# Nanobody designs against an ArnR1-like winged helix-turn-helix protein

The target was an ArnR1-like winged helix-turn-helix domain-containing protein from Nitrosopumilus ureiphilus.

Target sequence: MSKKGFYDIFEYLMKHESMYYNEILKYAQNNKIVDSRASITTMLNWMVSFGLLERHEITDVRPMRTKYNVSKKGQSALNKIKSVDL

Starting nanobody, numbered sequentially along the chain: QVQLQESGGGLVQAGGSLRLSCAASGRTSGLIAMGWFRQAPGKEREFVTAISWDSEYINYADSVKGRFTISRDNAKNTAYLQMNSLKPEDTAVYYCAGLSITRGSGLRLEFYWGQGTQVTVSS

Backbone model:
Amino acid sequence: MSKKGFYDIFEYLMKHESMYYNEILKYAQNNKIVDSRASITTMLNWMVSFGLLERHEITDVRPMRTKYNVSKKGQSALNKIKSVDL
Amino acid sequence: QVQLQESGGGLVQAGGSLRLSCAASGRTSGLIAMGWFRQAPGKEREFVTAISWDSEYINYADSVKGRFTISRDNAKNTAYLQMNSLKPEDTAVYYCAGLSITRGSGLRLEFYWGQGTQVTVSS
Repeated sequence: MSKKGFYDIFEYLMKHESMYYNEILKYAQNNKIVDSRASITTMLNWMVSFGLLERHEITDVRPMRTKYNVSKKGQSALNKIKSVDL
Repeated sequence: QVQLQESGGGLVQAGGSLRLSCAASGRTSGLIAMGWFRQAPGKEREFVTAISWDSEYINYADSVKGRFTISRDNAKNTAYLQMNSLKPEDTAVYYCAGLSITRGSGLRLEFYWGQGTQVTVSS
């Protein structure tokens, strides 16, 4: 399955140390990348499962919050693709 | 366009072993990870395992850790899933999955699925 805006979200996360789920959702909605919360949640879960993102639960605040950052493997995957295409 | 083809499914007794293969073909230069998901009747498709192109990142669902082992042969663009100590609850259709970054009018993340292979574990 291919989605037009999934790479845009990945690239946006590359520019930030980490981002909360609601910040990612707001960015995606403001830029018309995805139309639903379920779509963004599915994409994030798959990116974590494949090791592009790391997921952190922040349980010492109310309500509980979830943060994401691009993993070292996610950065390496992007570098691999850029170096092959050059 | 990446095509994924699973093989190796079948019927096996509880406690037995089975090995799945997933061959990737087509435009595989952008393929950065492969893995498996599974879907039992009446349940949602769930993550099983994934491996990066360089085999340095491997992730297993908790339910299969210690029993399943994923590996890759990069020369063949093929991922393997060795399933040991199989249980009836492992019964499902197993879908090979692939993740690629591809170039078009910009870089894109693309997820690919195989057609699935049935694994049935009898008691």

All structures and binding effects described here were computed, and none was measured.

## CDR2 and the edges of CDR1 and CDR3

Design 1 made the replacements D54E and R103N in the starting nanobody, the first incumbent, and was expected to be a much weaker binder. D54 in CDR2 had formed a salt bridge with target K73, while R103 in CDR3 had only grazed target D85. The variant could not be placed reliably on the target, so neither the longer acid nor the lost positive charge could be singled out.

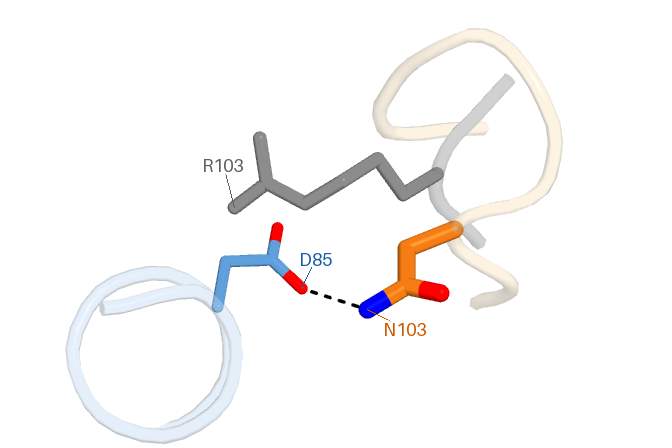
R103N is shown with target D85, with the old side chain in gray, the new one in orange and target residues in blue. Here and below, any dashes link polar atoms that lie close in one sampled model; the text counts only contacts that most of the models share.

With Y57N alone, design 2 was expected to be a weaker binder than the incumbent. The CDR2 tyrosine had rested against target F50, G51 and K73. The new complex was too uncertain to read, but a small amide probably could not cover the surface that the ring had covered.

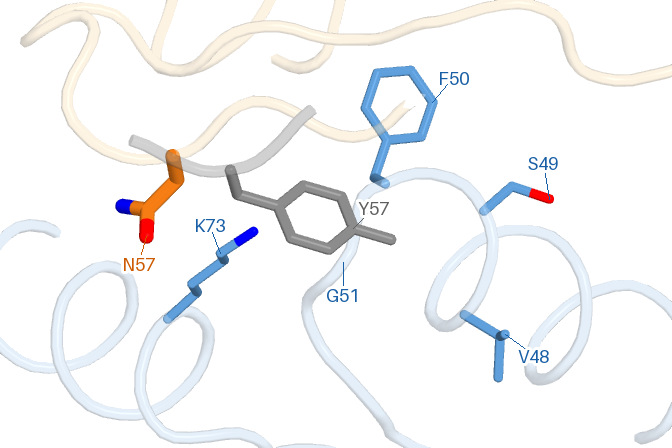
Y57N is shown with target V48, S49, F50, G51 and K73.

Design 3 paired L31F in CDR1 with R103N, and a weaker binder was expected. The old side chains had only brushed the target, L31 at K80 and R103 at D85. No dependable placement emerged, and such faint contacts did not explain the loss. R103N had now appeared in two weaker designs, though never alone.

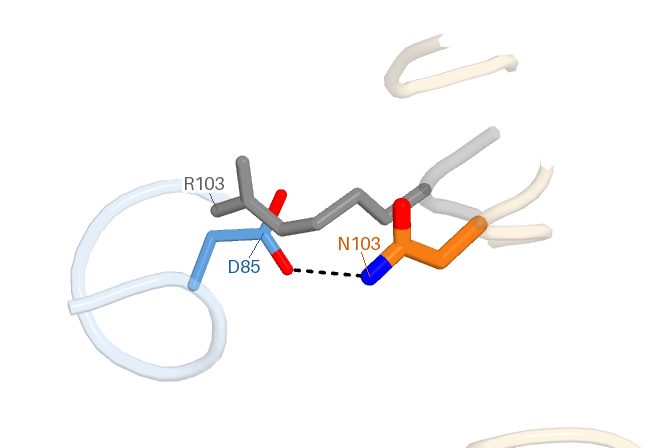
R103N is shown beside target D85.

## CDR3 and the target's N-terminal helix

Design 4 combined R108S and L109M and was expected to be a stronger binder. R108 had lain against target K3 and K4, whereas serine made only glancing contact with target K4 and Y7. M109 kept the leucine's contacts with target F6, Y7, F10 and M47 and also reached target L52. Removing a positive charge beside two lysines may have helped, as may fitting a flexible side chain into a hydrophobic patch, but the effects could not be separated. Both replacements entered the incumbent.

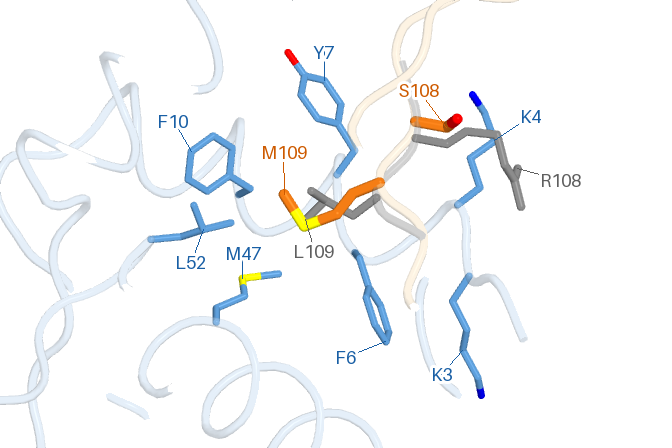
L109M and R108S are shown with target K3, K4, F6, Y7, F10, M47 and L52.

A33M and F111M together gave design 5, expected to be a weaker binder than the new incumbent. Position 33 in CDR1 touched target F50 before and after. F111 had met target F6, W46 and F50, and methionine kept only the last two. The binder also lost the E56 salt bridge to target K73 and the M109 contact with target L52. A ring may suit this aromatic cluster better, although crowding at position 33 was also possible.

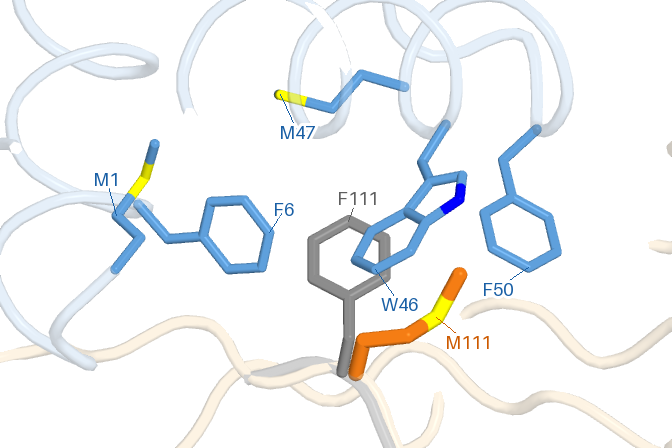
F111M is shown with target M1, F6, W46, M47 and F50.

The single replacement L107Y made design 6, which was expected to be a stronger binder. In the incumbent, the leucine had touched target Y7 and K82. Tyrosine kept both and added target L78 and I81, suggesting that its larger ring bridged the N-terminal and C-terminal helices more fully. This design became the incumbent.

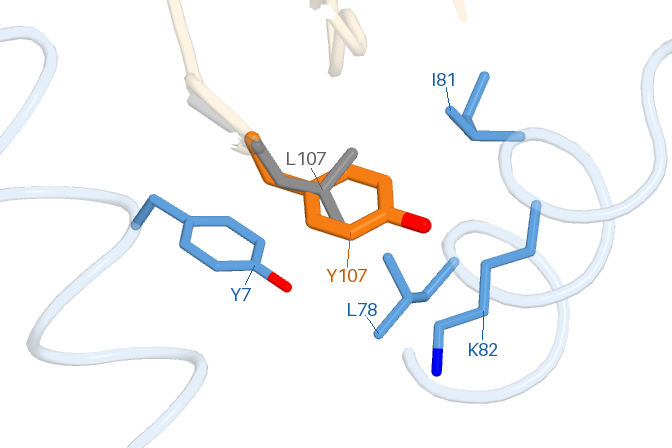
L107Y is shown with target Y7, L78, I81 and K82.

## CDR2 and CDR1 along the target's C-terminal helix

Design 7 carried W53Q and was expected to be a weaker binder. The CDR2 tryptophan had stretched across target K73, S76, A77 and K80, while glutamine held no lasting contact. Binder I32 also lost target L52 and A77, and binder Y57 lost a hydrogen bond to the backbone of target V48, although A97 and I101 each gained a contact. The broad indole probably covered the alanine and the hydrocarbon stems of the lysines in a way that a polar chain could not.

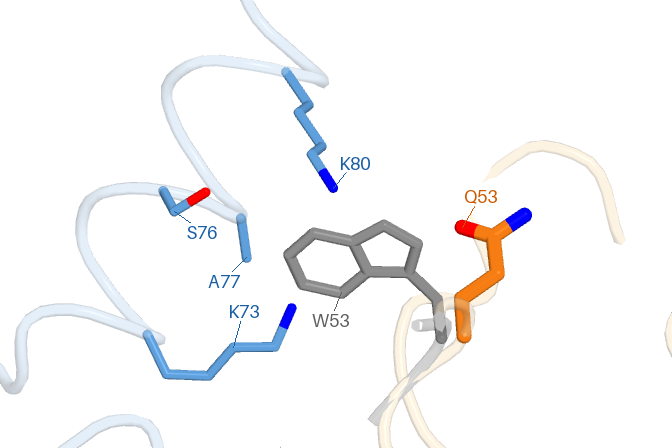
W53Q is shown with target K73, S76, A77 and K80.

For design 8, with S29F and W53S, the expectation was a weaker binder. S29 in CDR1 had only skimmed target K80 and I81, and phenylalanine found no stable partner. Serine at 53 gave up all of the tryptophan's contacts, and binder I32 again lost target L52 and A77, while D54 gained a salt bridge to target K80. The resemblance to design 7 pointed toward the missing indole, though S29F may have contributed.

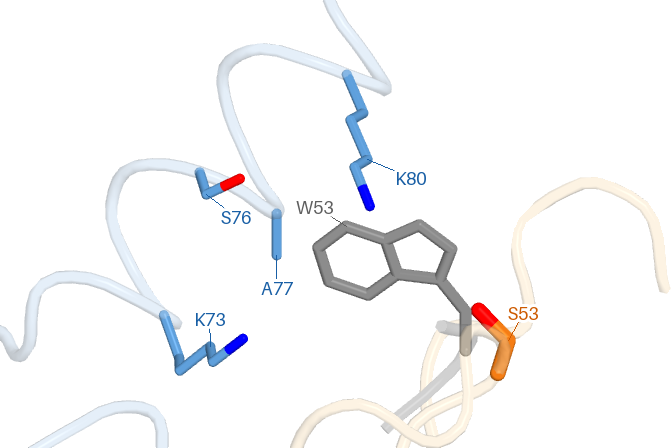
W53S is shown with target K73, S76, A77 and K80.

## CDR3 around target Y7

Design 9 introduced Y107L and S108L, and was expected to be a far weaker binder. Leucine at 107 retained target Y7 and K82 but lost L78 and I81, reversing the change seen in design 6. Position 108 made only marginal contact with target Y7 either way, so the contacts did not account for the full size of the drop.

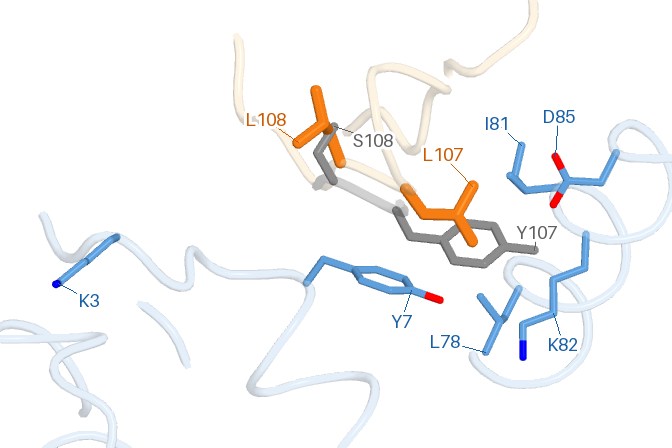
Y107L and S108L are shown with target K3, Y7, L78, I81, K82 and D85.

Y107D left design 10 expected to be a weaker binder. Aspartate stayed against target Y7 and formed a hydrogen bond with it, but no longer reached target L78, I81 or K82. Binder R103 picked up target I81. The new polar bond apparently did not repay the hydrophobic surface left by the ring.

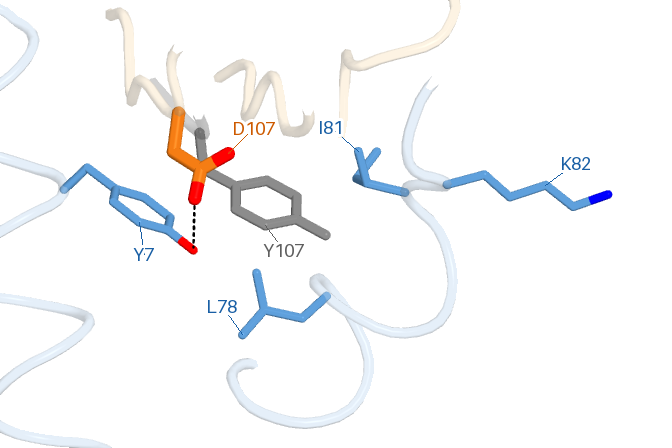
Y107D is shown with target Y7, L78, I81 and K82.

## CDR2 and CDR3 across the target's hydrophobic face

Design 11, bearing Y57F and I101V, was expected to be a much weaker binder. Phenylalanine preserved the contacts with target F50, G51 and K73 but lacked the hydroxyl for the hydrogen bond to the backbone of target V48. Valine kept the isoleucine's contact with target I81 and added Y7. Elsewhere, binder W53 lost target K73 and S76, and D54 gained a salt bridge to target K80. The missing hydroxyl may have let CDR2 slip, but the smaller side chain at 101 could have shared the cost.

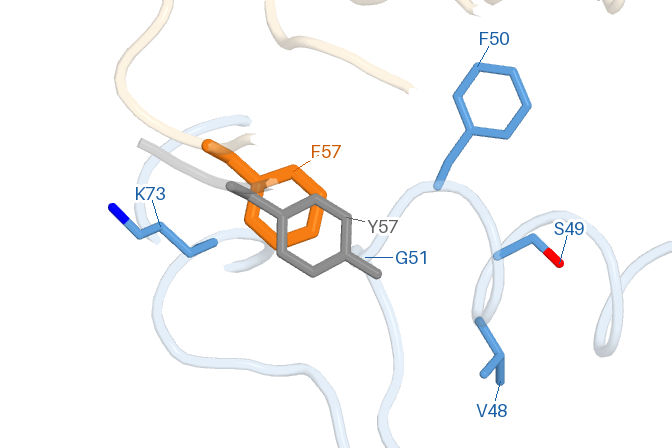
Y57F is shown with target V48, S49, F50, G51 and K73.

A far weaker binder was expected from M109Q, the only replacement in design 12. The methionine had nestled among target F6, Y7, F10, M47 and L52, and the variant yielded no trustworthy complex. Glutamine is similar in length, so the likely problem was its polar amide, which would find few hydrogen-bond partners in that patch.

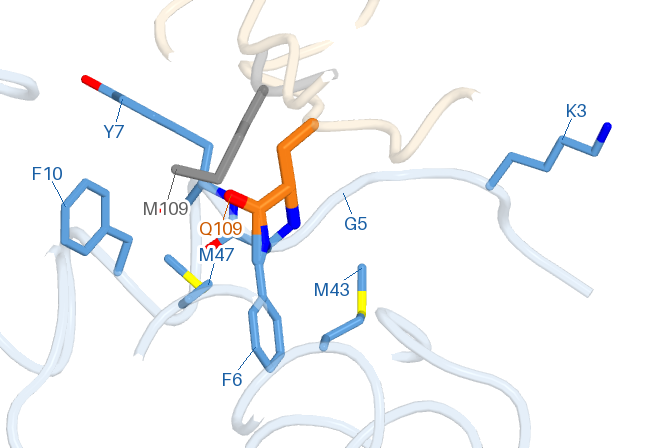
M109Q is shown with target K3, G5, F6, Y7, F10, M43 and M47.

Design 13 joined E56G to S108M and was expected to be a weaker binder. Glycine removed the glutamate's salt bridge to target K73. Methionine at 108 reached target K3, and binder M109 gained a backbone hydrogen bond to that lysine, but I32 and W53 both lost contacts. The gains in CDR3 seemed not to offset a looser hold around target K73, although neither replacement was tested alone.

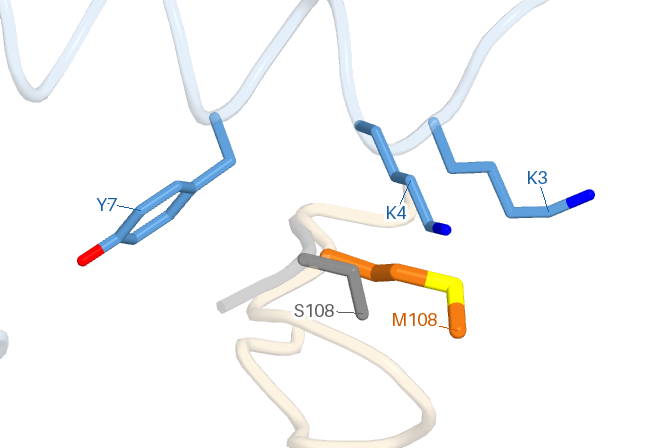
S108M is shown with target K3, K4 and Y7.

With D54E and F111I, design 14 was expected to be a weaker binder. The longer acid formed its salt bridge with target K80 instead of K73, and neighboring W53 lost target K73, S76 and A77. Isoleucine at 111 kept target F6 and W46 but lost F50. Either change could have mattered, and as in design 5, a nonaromatic residue at 111 met only two of the three target rings.

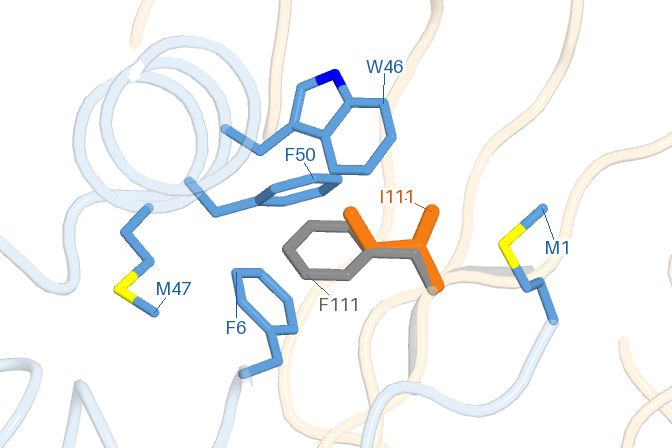
F111I is shown with target M1, F6, W46, M47 and F50.

Design 15 tested Y57H, for which a weaker binder was expected. Histidine touched only target K73, losing target F50 and G51 along with the hydrogen bond to the V48 backbone. Taken with the asparagine and phenylalanine variants, this suggested that the site suited a full-sized ring tipped with a hydroxyl.

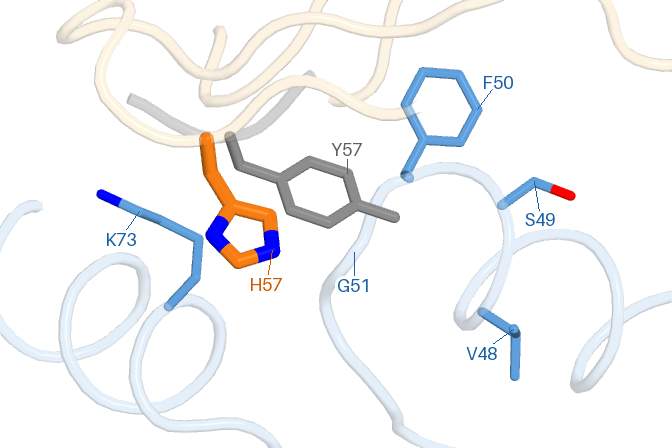
Y57H is shown with target V48, S49, F50, G51 and K73.

A33V and Y107L made up design 16, which was expected to be a weaker binder. Valine touched target F50 just as alanine had. Leucine at 107 again fell short of target L78 and I81, and binder M109 lost target L52, while framework F47 gained target F50. The result agreed with the preference for tyrosine in design 6 and left the effect of A33V unresolved.

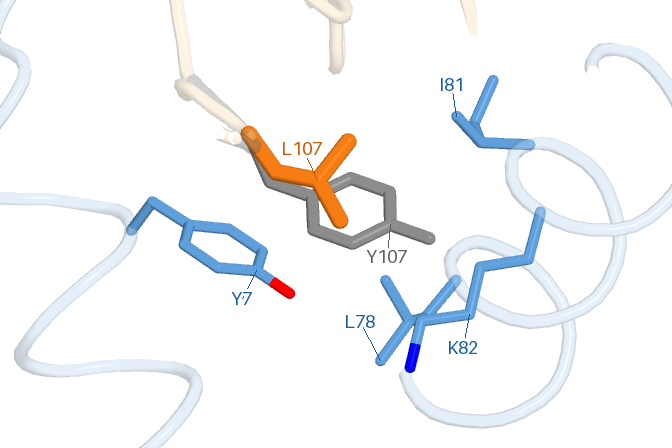
Y107L is shown with target Y7, L78, I81 and K82.

## CDR1 at the rim

Design 17, with S29G, was expected to be about as strong a binder as the incumbent. The serine had been at the fringe of target K80 and I81. Glycine formed a backbone hydrogen bond to target K80, as serine had in the starting nanobody, and binder R103 settled against target D85. The serine side chain appeared to contribute little, and the incumbent stayed unchanged.

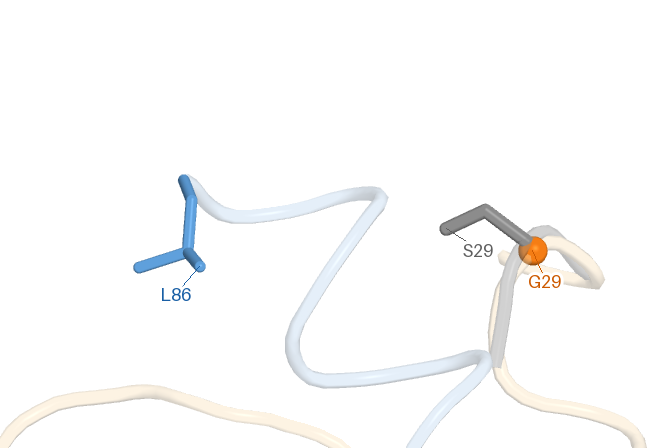
S29G is shown with target L86.

## CDR3 between the helices and CDR2 at target K73

Design 18 carried M109D and was expected to be a far weaker binder. Aspartate abandoned the patch formed by target F6, Y7, F10, M47 and L52 for a salt bridge with target K3, and the nanobody shifted on the target. Binder L99 and I101 reached target F6, but Y107 lost target Y7 and L78, and Y57 lost its hydrogen bond to target V48. The cost of burying a charge probably drove the rearrangement.

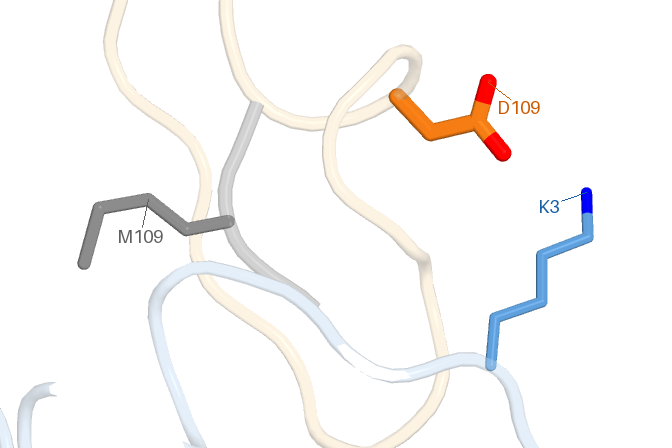
M109D is shown with target K3, with the old binder laid onto the new pose.

E56D and I101L together gave design 19, expected to be a stronger binder. The shorter acid preserved the salt bridge to target K73. Leucine kept the isoleucine's contact with target I81 and added Y7 and L78, while framework F47 gained target F50. Several weaker designs had also reached target Y7 from position 101, so L78 was the more distinctive gain. Leucine's branching may have fitted better, but the credit could not be divided between the replacements, and both entered the incumbent.

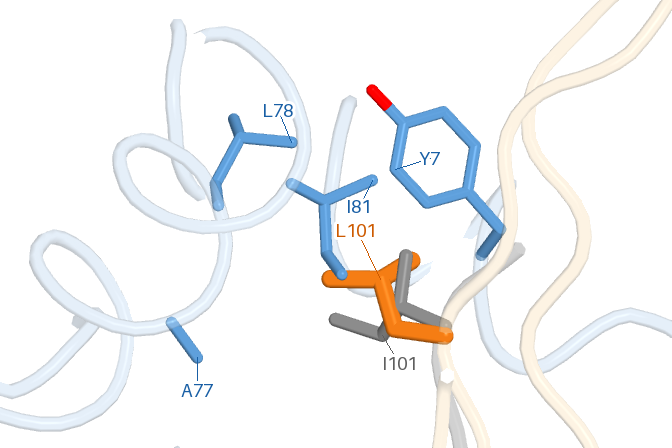
I101L is shown with target Y7, A77, L78 and I81.

## What the predictions favored against this target

Design 19 was the best overall, carrying E56D, I101L, L107Y, R108S and L109M. It was expected to be a much stronger binder than the starting nanobody, and its interface was predicted with moderate confidence.

Final nanobody: QVQLQESGGGLVQAGGSLRLSCAASGRTSGLIAMGWFRQAPGKEREFVTAISWDSDYINYADSVKGRFTISRDNAKNTAYLQMNSLKPEDTAVYYCAGLSLTRGSGYSMEFYWGQGTQVTVSS

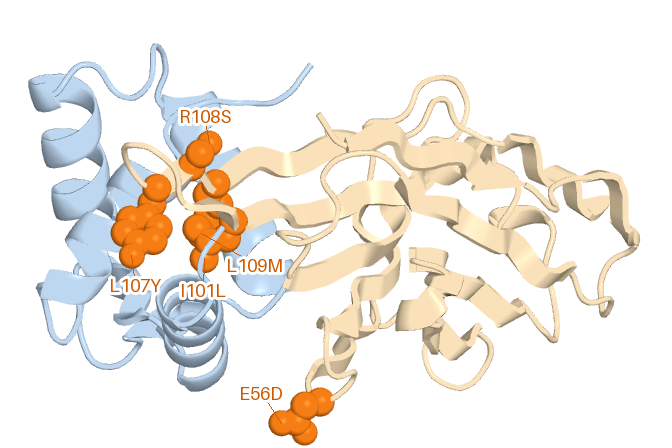
The whole final complex is shown with the target in pale blue, the binder in pale orange and the side chains that differ from the start as orange spheres.

The predictions favored broad hydrophobic coverage by CDR3. Methionine at binder position 109 sat among target F6, Y7, F10 and L52, while tyrosine at 107 and leucine at 101 linked target Y7 to L78 and I81. Phenylalanine at 111 met target F6, W46 and F50, with untested framework residues F37, F47 and W113 also covering the W46 and F50 region. A small serine at 108 accompanied an improvement, but only in a paired replacement.

In CDR2, the predictions favored tryptophan at 53 along the target's C-terminal helix and tyrosine at 57, which in the final model donated hydrogen bonding to the backbone around target V48 and S49. The best design placed aspartates at 54 and 56 against target K73. The clearest things to avoid were a polar or charged residue at 109 and smaller side chains at 53, 57 or 107, since new salt bridges or hydrogen bonds did not make up for lost hydrophobic contact in these models.